# Mutating an antibody against a DUF4258 protein

The target is a DUF4258 domain-containing protein from a Candidatus Woesearchaeota archaeon.

Target sequence: MEIIFTIHAELRLKRRKILPEEVMDAVKYPEKTIKKQGKYYYQKKLNRGMIEIVCEKTENSLNIITVYWL

Starting antibody Fv, numbered sequentially along each chain: VH: EVQLQQSGPELVKPGASVKISCKASGYTFTYYLMNWMKQSPEKSLEWIGEIDPRNGKTTDNQKFKAKATLTVDKSSSTAYMQLKSLTSEDSAVYYCARELLEYWGQGTSVTVSS VL: DIVLTQSPASLAVSLGQRATISCRASESLYYSGHNLLQWYQQKPGQPPKVLIYAASNLESGVPARFSGSGSGTDFSLNIHPVEEDDIAMYFCQQDKNDPYTFGGGTKLEIK

Computed backbone of the complex, before any changes:
Amino acid sequence: MEIIFTIHAELRLKRRKILPEEVMDAVKYPEKTIKKQGKYYYQKKLNRGMIEIVCEKTENSLNIITVYWL
Amino acid sequence: EVQLQQSGPELVKPGASVKISCKASGYTFTYYLMNWMKQSPEKSLEWIGEIDPRNGKTTDNQKFKAKATLTVDKSSSTAYMQLKSLTSEDSAVYYCARELLEYWGQGTSVTVSS
Amino acid sequence: DIVLTQSPASLAVSLGQRATISCRASESLYYSGHNLLQWYQQKPGQPPKVLIYAASNLESGVPARFSGSGSGTDFSLNIHPVEEDDIAMYFCQQDKNDPYTFGGGTKLEIK
Repeated sequence: MEIIFTIHAELRLKRRKILPEEVMDAVKYPEKTIKKQGKYYYQKKLNRGMIEIVCEKTENSLNIITVYWL
Repeated sequence: EVQLQQSGPELVKPGASVKISCKASGYTFTYYLMNWMKQSPEKSLEWIGEIDPRNGKTTDNQKFKAKATLTVDKSSSTAYMQLKSLTSEDSAVYYCARELLEYWGQGTSVTVSS
Repeated sequence: DIVLTQSPASLAVSLGQRATISCRASESLYYSGHNLLQWYQQKPGQPPKVLIYAASNLESGVPARFSGSGSGTDFSLNIHPVEEDDIAMYFCQQDKNDPYTFGGGTKLEIK
């Protein structure tokens, strides 16, 4: 399963001070998963706060739409 | 559609303070950082800082740290910037803009006159 | 602070011709596969409107006659063909490092 970021998602990660490896870990080992309206929401507690990752699954990829602090 | 609606123009005396509002609609307010910019009469633009509306944390341009205080009210989806100890150098148009500066408010003119 | 130097400060271009606006950064704007440089158009009495993000990506709804190019420290905005609606100020902006900074602007006029 390939993890894919849009350009806007990458730019927001930088602005939000979230590391791409933290996102990859969170989608692999989430603490909570919610499926809603065809999208997946993964939640993960980091040392400095909790993040939520919004993504879409395709046949061979997990497309990261956005990541934000809760 | 995303909209950022700013409060109206301000005419104030030197030494006063002013608080500008920026009300967001058309998106989830707490999911995006909010930026503030100053545009001088010579049309140069300066970034003042940004605020995370979830927790109120800011990143400030050091040039403006003593001048501007950024806050949010999550319940009304509104960001605020307070400018204090106003001088003629603070006369400008002030903008809010969403995280990547992709959506801007209409601007708030501040005029400091004696 | 990263200084952005735009040139020219103003230019006049005939309708249908090409306008080229330059932006030079005091240090590289490259970050993780992208050059963090935006272009904005601002008409009198209006807020800036984003045209180009990350140096060369056209923002949704912006006409294809606008294009951005460049990398590292040297960037250009091209407008071809120039139309009357393009009379405006144009700014480059970087968000690689805090504080985020803007170029001084370029005024475009029609001859």

All structures and binding effects here come from computation, not measurement.

## Around the target's arginines

Q: Tighter or looser binding after heavy-chain Glu99Leu?

A: Far looser, by prediction. This CDR-H3 glutamate lies against target Arg12, Arg15 and Arg16, forming a salt bridge with Arg16. Leucine cannot balance their charge, a plausible cause, though the variant yields no reliable structure to inspect. The starting design remains our baseline.

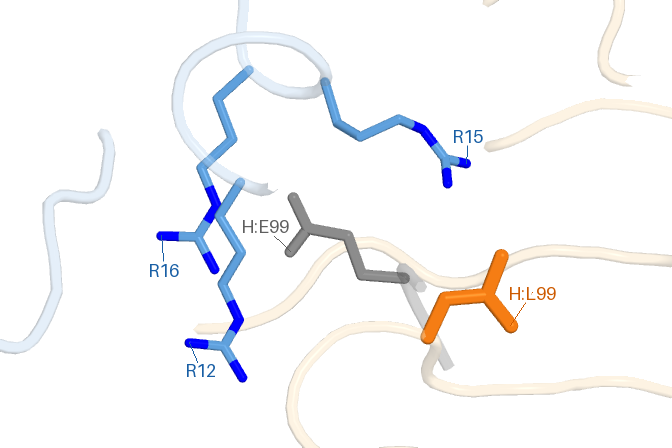
Heavy-chain Glu99Leu overlaid on the earlier pose, with the old side chain gray, the new orange, and target Arg12, Arg15 and Arg16 blue. Dashes in these pictures mark polar contacts in a single prediction; the text follows the consensus of the predictions, so the two can differ.

Q: Does light-chain Asp95Ser reduce the hold on the target?

A: No, the predicted hold is essentially unaffected. This CDR-L3 position gives up a salt bridge to target Arg15, and serine only grazes Lys14, so that bridge appears dispensable. The baseline stays.

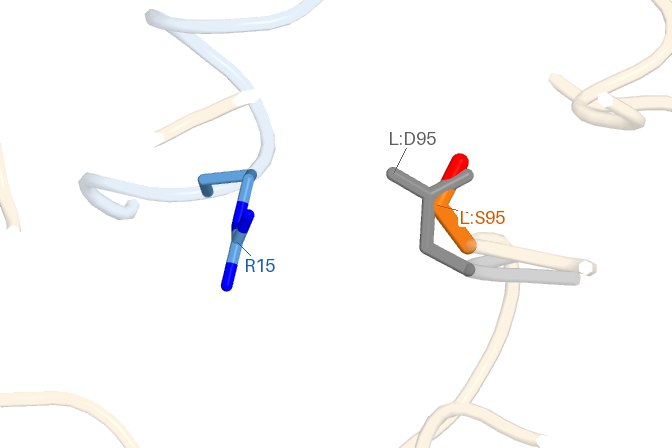
Light-chain Asp95Ser beside target Arg15.

Q: Does heavy-chain Leu100Arg with light-chain Tyr31Phe enhance affinity over the baseline?

A: No, computed affinity is diminished. The CDR-H3 leucine rests against target Leu11, Arg12 and Arg15, whereas arginine merely brushes His8. In CDR-L1, phenylalanine preserves contact with target Lys14. A positive charge among arginines is the likelier culprit, but the mutations come together.

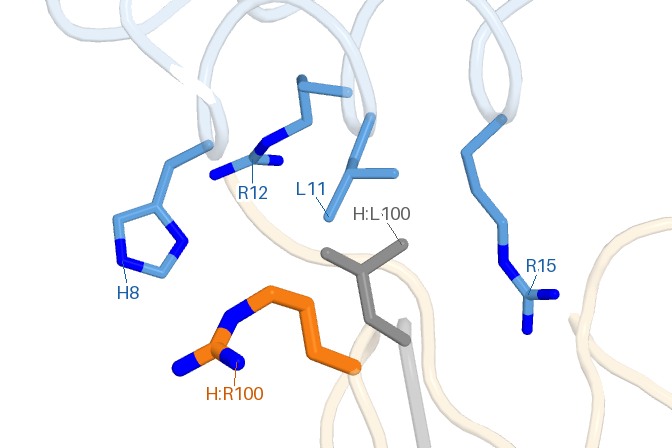
Heavy-chain Leu100Arg with target His8, Leu11, Arg12 and Arg15.

Q: Light-chain Ser32His/Asp95Gln makes a better binder than the baseline. Agree or disagree?

A: Agree, it is predicted to bind better. Glutamine replaces the salt bridge to target Arg15 with a hydrogen bond, perhaps helped by its longer reach. In CDR-L1, serine skims target Glu10, while histidine finds no stable partner. Neither earns sole credit, and both enter the baseline.

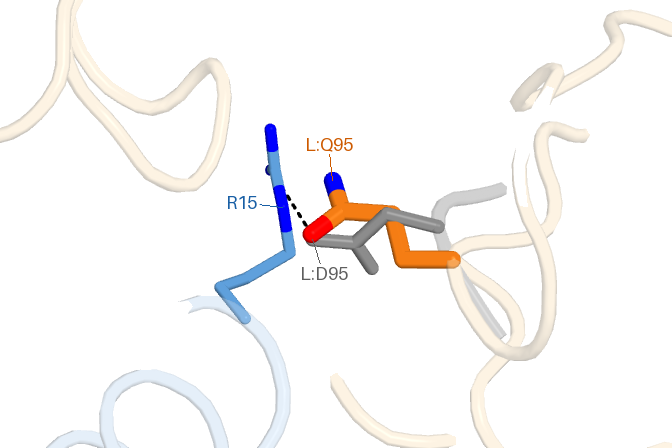
Light-chain Asp95Gln beside target Arg15.

Q: If we swap in heavy-chain Asp52Thr/Leu100His, does the antibody hold on any differently?

A: Yes, it loses hold in the model. Neither residue at CDR-H2 position 52 engages steadily. At position 100, leucine touches target His8, Leu11 and Arg12, whereas histidine touches Leu11 and Arg15. Heavy-chain Tyr32 and Glu99 also lose packing against target Arg12, suggesting that nonpolar leucine fits this patch better.

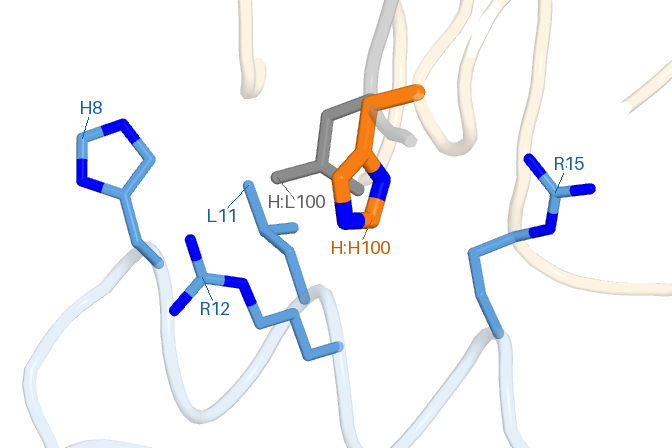
Heavy-chain Leu100His with target His8, Leu11, Arg12 and Arg15.

## Along the target's helix

Q: Is the antibody a worse binder after heavy-chain Leu33Glu with light-chain Asn57Phe?

A: Yes, it is expected to bind worse. The CDR-H1 leucine leans on target Arg16, which glutamate scarcely reaches despite its complementary charge. In CDR-L2, phenylalanine makes fuller contact with target Ile7, but light-chain Tyr53 leaves that residue, gaining contacts with target His8 and Leu11. Lost packing may outweigh the gains.

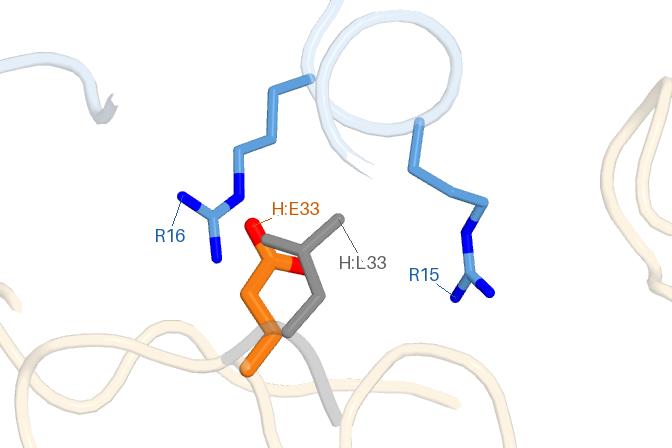
Heavy-chain Leu33Glu with target Arg15 and Arg16.

Q: Tighter or looser after light-chain Leu36Gly/Tyr53Phe?

A: Neither, really, the prediction says. Glycine removes a CDR-L1 contact with target Lys14, while the framework phenylalanine still covers target Ile7 and His8. Neither the leucine side chain nor the tyrosine hydroxyl looks essential. The baseline stands.

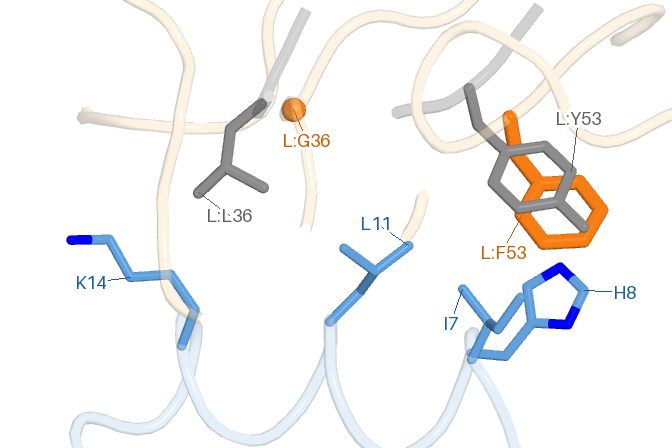
Light-chain Leu36Gly/Tyr53Phe with target Ile7, His8, Leu11 and Lys14.

Q: Does heavy-chain Glu99Leu with light-chain Tyr100Ile reduce the hold?

A: Yes, the modelled hold is reduced. Leucine fits against the target's arginines and keeps the backbone hydrogen bond with Arg15, but the salt bridges to Arg12 and Arg16 vanish. In CDR-L3, isoleucine touches target Arg15 as tyrosine does. Together with the first variant, this points to the glutamate's charge as important.

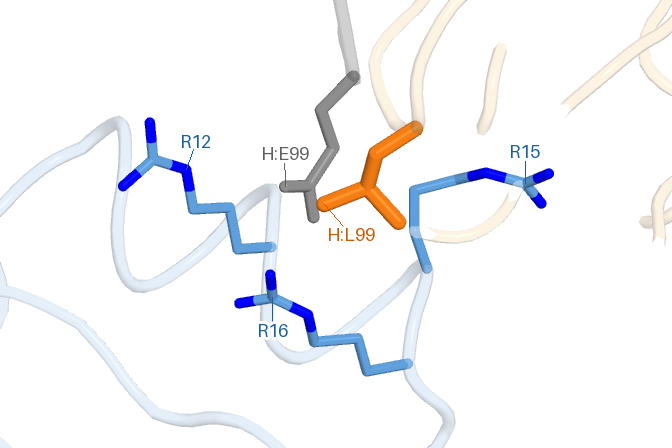
Heavy-chain Glu99Leu with target Arg12, Arg15 and Arg16.

Q: Does heavy-chain Leu101Tyr with light-chain Asn57Lys show enhanced affinity?

A: No, predicted affinity is comparable. Either residue at CDR-H3 position 101 only grazes target Arg15. Lysine sits more fully against target Ile7 than asparagine does, without evident benefit. Neither mutation is kept.

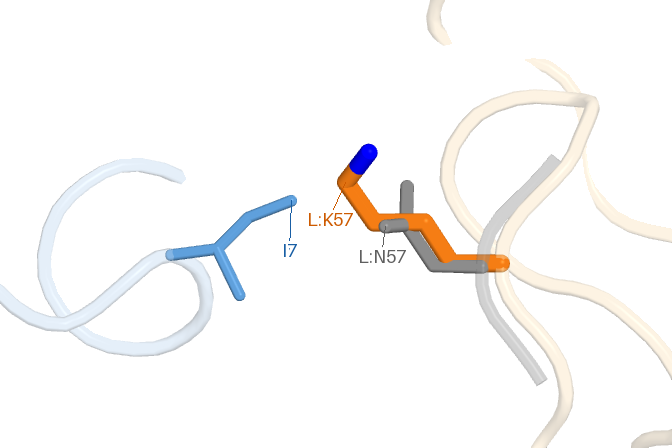
Light-chain Asn57Lys beside target Ile7.

Q: Heavy-chain Glu50Asp with light-chain His34Tyr beats the baseline. Agree or disagree?

A: Agree, computed binding improves. The shorter CDR-H2 acid retains its salt bridge to target Arg15, and heavy-chain Asp52 gains one to target Arg16. In CDR-L1, tyrosine keeps contact with target Ile7 and trades a hydrogen bond to Glu10 for packing. Either the compact acid or the larger ring could be responsible, and both are carried forward.

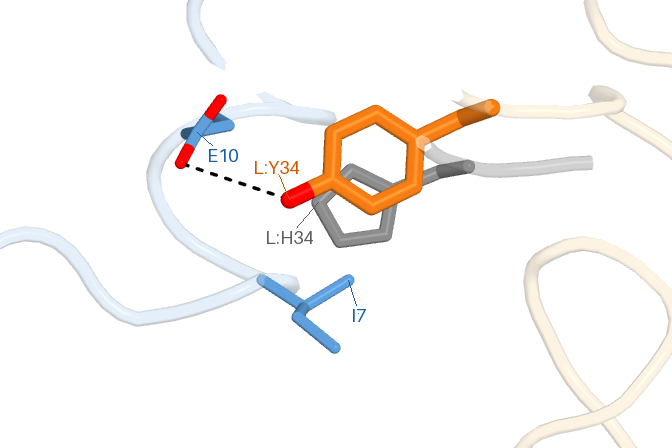
Light-chain His34Tyr with target Ile7 and Glu10.

Q: If we swap in light-chain Glu59Tyr/Asp98Lys, does the hold change?

A: Yes, the predicted hold is much weaker. In CDR-L2, a hydrogen bond to target His8 gives way to packing. In CDR-L3, an aspartate just within reach of target Lys17 becomes a lysine close to Arg15, where repulsion is likely. Heavy-chain Leu33 and Asp52 also lose their contacts with target Arg16, so several effects may contribute.

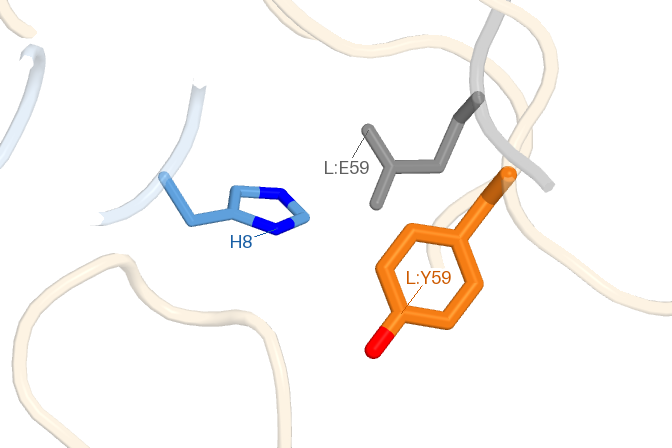
Light-chain Glu59Tyr beside target His8.

## Toward the target's C-terminal strand

Q: Is the antibody a worse binder after heavy-chain Tyr31Asp?

A: No, it is predicted to bind better. This CDR-H1 position keeps its backbone hydrogen bonds with target Arg12 and Arg16 while releasing Ile65 and Thr66. Heavy-chain Leu33 and light-chain Gln95 gain contacts with target Arg15, although heavy-chain Asp52 loses its salt bridge. A small acid may suit this positive surface even without forming a bridge itself. It joins the baseline.

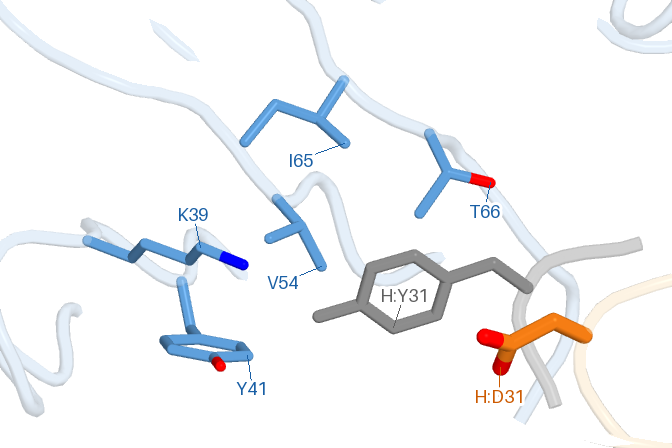
Heavy-chain Tyr31Asp with target Lys39, Tyr41, Val54, Ile65 and Thr66.

Q: Tighter or looser after heavy-chain Asp31Tyr/Arg54Leu?

A: Looser, as modelled. Tyrosine regains target Thr66, and the CDR-H2 leucine adds target Leu70 to the existing Tyr68 contact. However, light-chain Gln95 lets go of target Arg15, and light-chain Tyr100 loses its hydrogen bond to target Lys17. Undoing the previous gain could explain the result, leaving the leucine's own effect unclear.

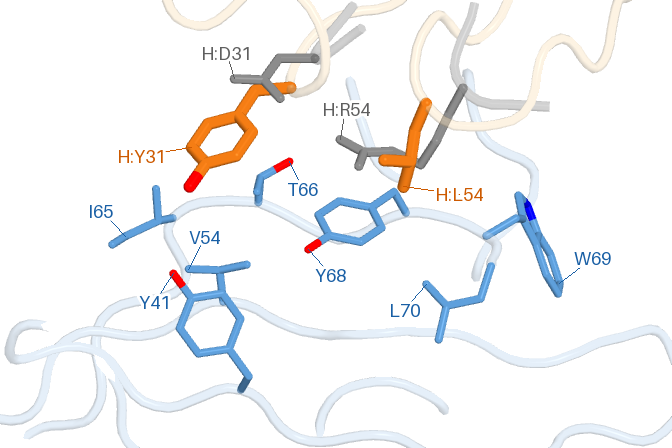
Heavy-chain Asp31Tyr/Arg54Leu with target residues including Ile65, Thr66, Tyr68 and Leu70.

## Around the target's lysines

Q: Does heavy-chain Asp52Glu with light-chain Tyr31Leu weaken the hold?

A: Yes, the computed hold weakens. Where aspartate only skims target Trp69, glutamate forms a salt bridge to Arg16, and leucine still meets target Lys14. Yet light-chain His32, Gln95 and Lys96 lose contacts with target Pro20, Arg15 and Lys14, respectively. The aromatic ring may help seat these loops, though its role is not isolated.

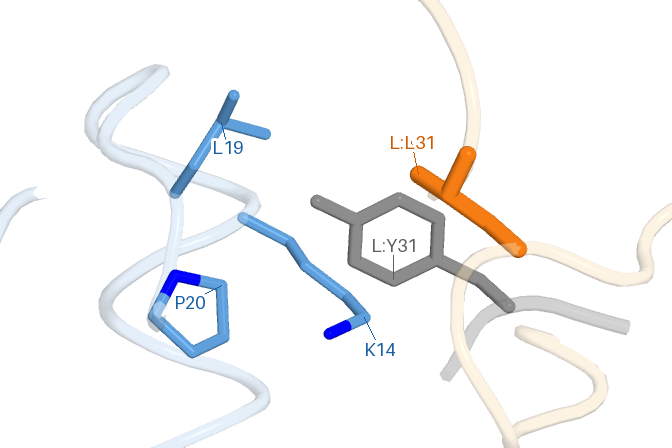
Light-chain Tyr31Leu with target Lys14, Leu19 and Pro20.

Q: Does heavy-chain Thr59Asp with light-chain Tyr31Phe enhance affinity?

A: No, expected affinity is comparable. The CDR-H2 aspartate turns a glancing contact with target Lys17 into a salt bridge, and phenylalanine stays against target Lys14. The contacts do not explain why no gain follows. The baseline is unchanged.

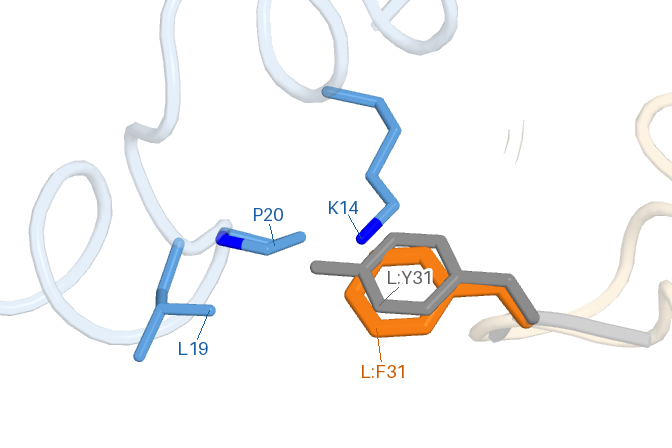
Light-chain Tyr31Phe with target Lys14, Leu19 and Pro20.

Q: Light-chain Tyr31Phe/Tyr34Arg binds better than the baseline. Agree or disagree?

A: Disagree; the predictions are about equal. Phenylalanine again maintains contact with target Lys14. Arginine stays against target Ile7 and replaces packing on Glu10 with a salt bridge, apparently an even exchange. Neither mutation is retained.

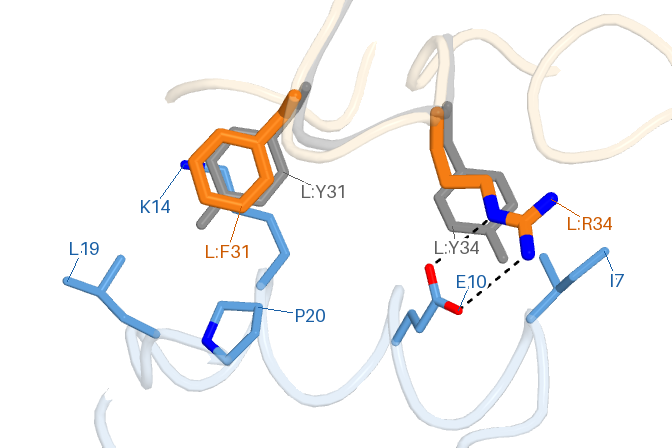
Light-chain Tyr31Phe/Tyr34Arg with target Ile7, Glu10, Lys14, Leu19 and Pro20.

## The whole interface

The best design combines heavy-chain Tyr31Asp/Glu50Asp with light-chain Ser32His/His34Tyr/Asp95Gln. Its interface is confidently modelled, and it is predicted to bind far better than the start.

Final sequences: VH: EVQLQQSGPELVKPGASVKISCKASGYTFTDYLMNWMKQSPEKSLEWIGDIDPRNGKTTDNQKFKAKATLTVDKSSSTAYMQLKSLTSEDSAVYYCARELLEYWGQGTSVTVSS VL: DIVLTQSPASLAVSLGQRATISCRASESLYYHGYNLLQWYQQKPGQPPKVLIYAASNLESGVPARFSGSGSGTDFSLNIHPVEEDDIAMYFCQQQKNDPYTFGGGTKLEIK

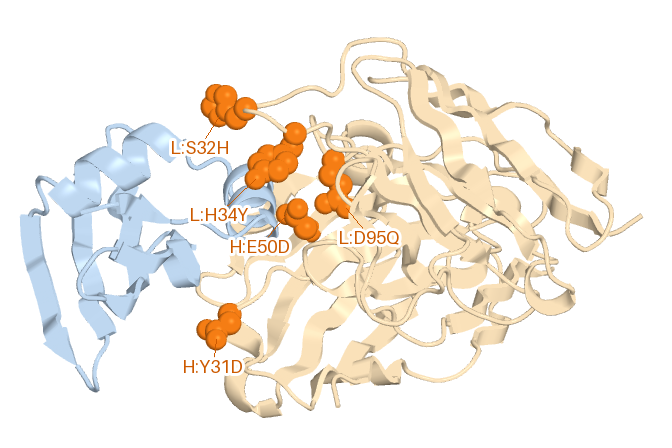
The final complex, with the target pale blue, the antibody pale orange and the mutated side chains as orange spheres.

The predictions favor acids and close packing around target Arg12, Arg15 and Arg16. Single mutations support heavy-chain Glu99 and Asp31 most directly. Heavy-chain Asp50 supplies another salt bridge, light-chain Gln95 a neutral hydrogen bond, and heavy-chain Leu33 and Leu100 nonpolar contact, though the support for these comes from paired mutations.

Beside that core, the predictions favor an aromatic ring at light-chain position 31 against target Lys14, and a large side chain, tyrosine or arginine, at light-chain position 34 across target Ile7 and Glu10.

They argue against removing the charge of heavy-chain Glu99, making those two leucines polar, or placing positive charge near the target's arginines. An added salt bridge or extra packing at the edge does not reliably improve predicted binding.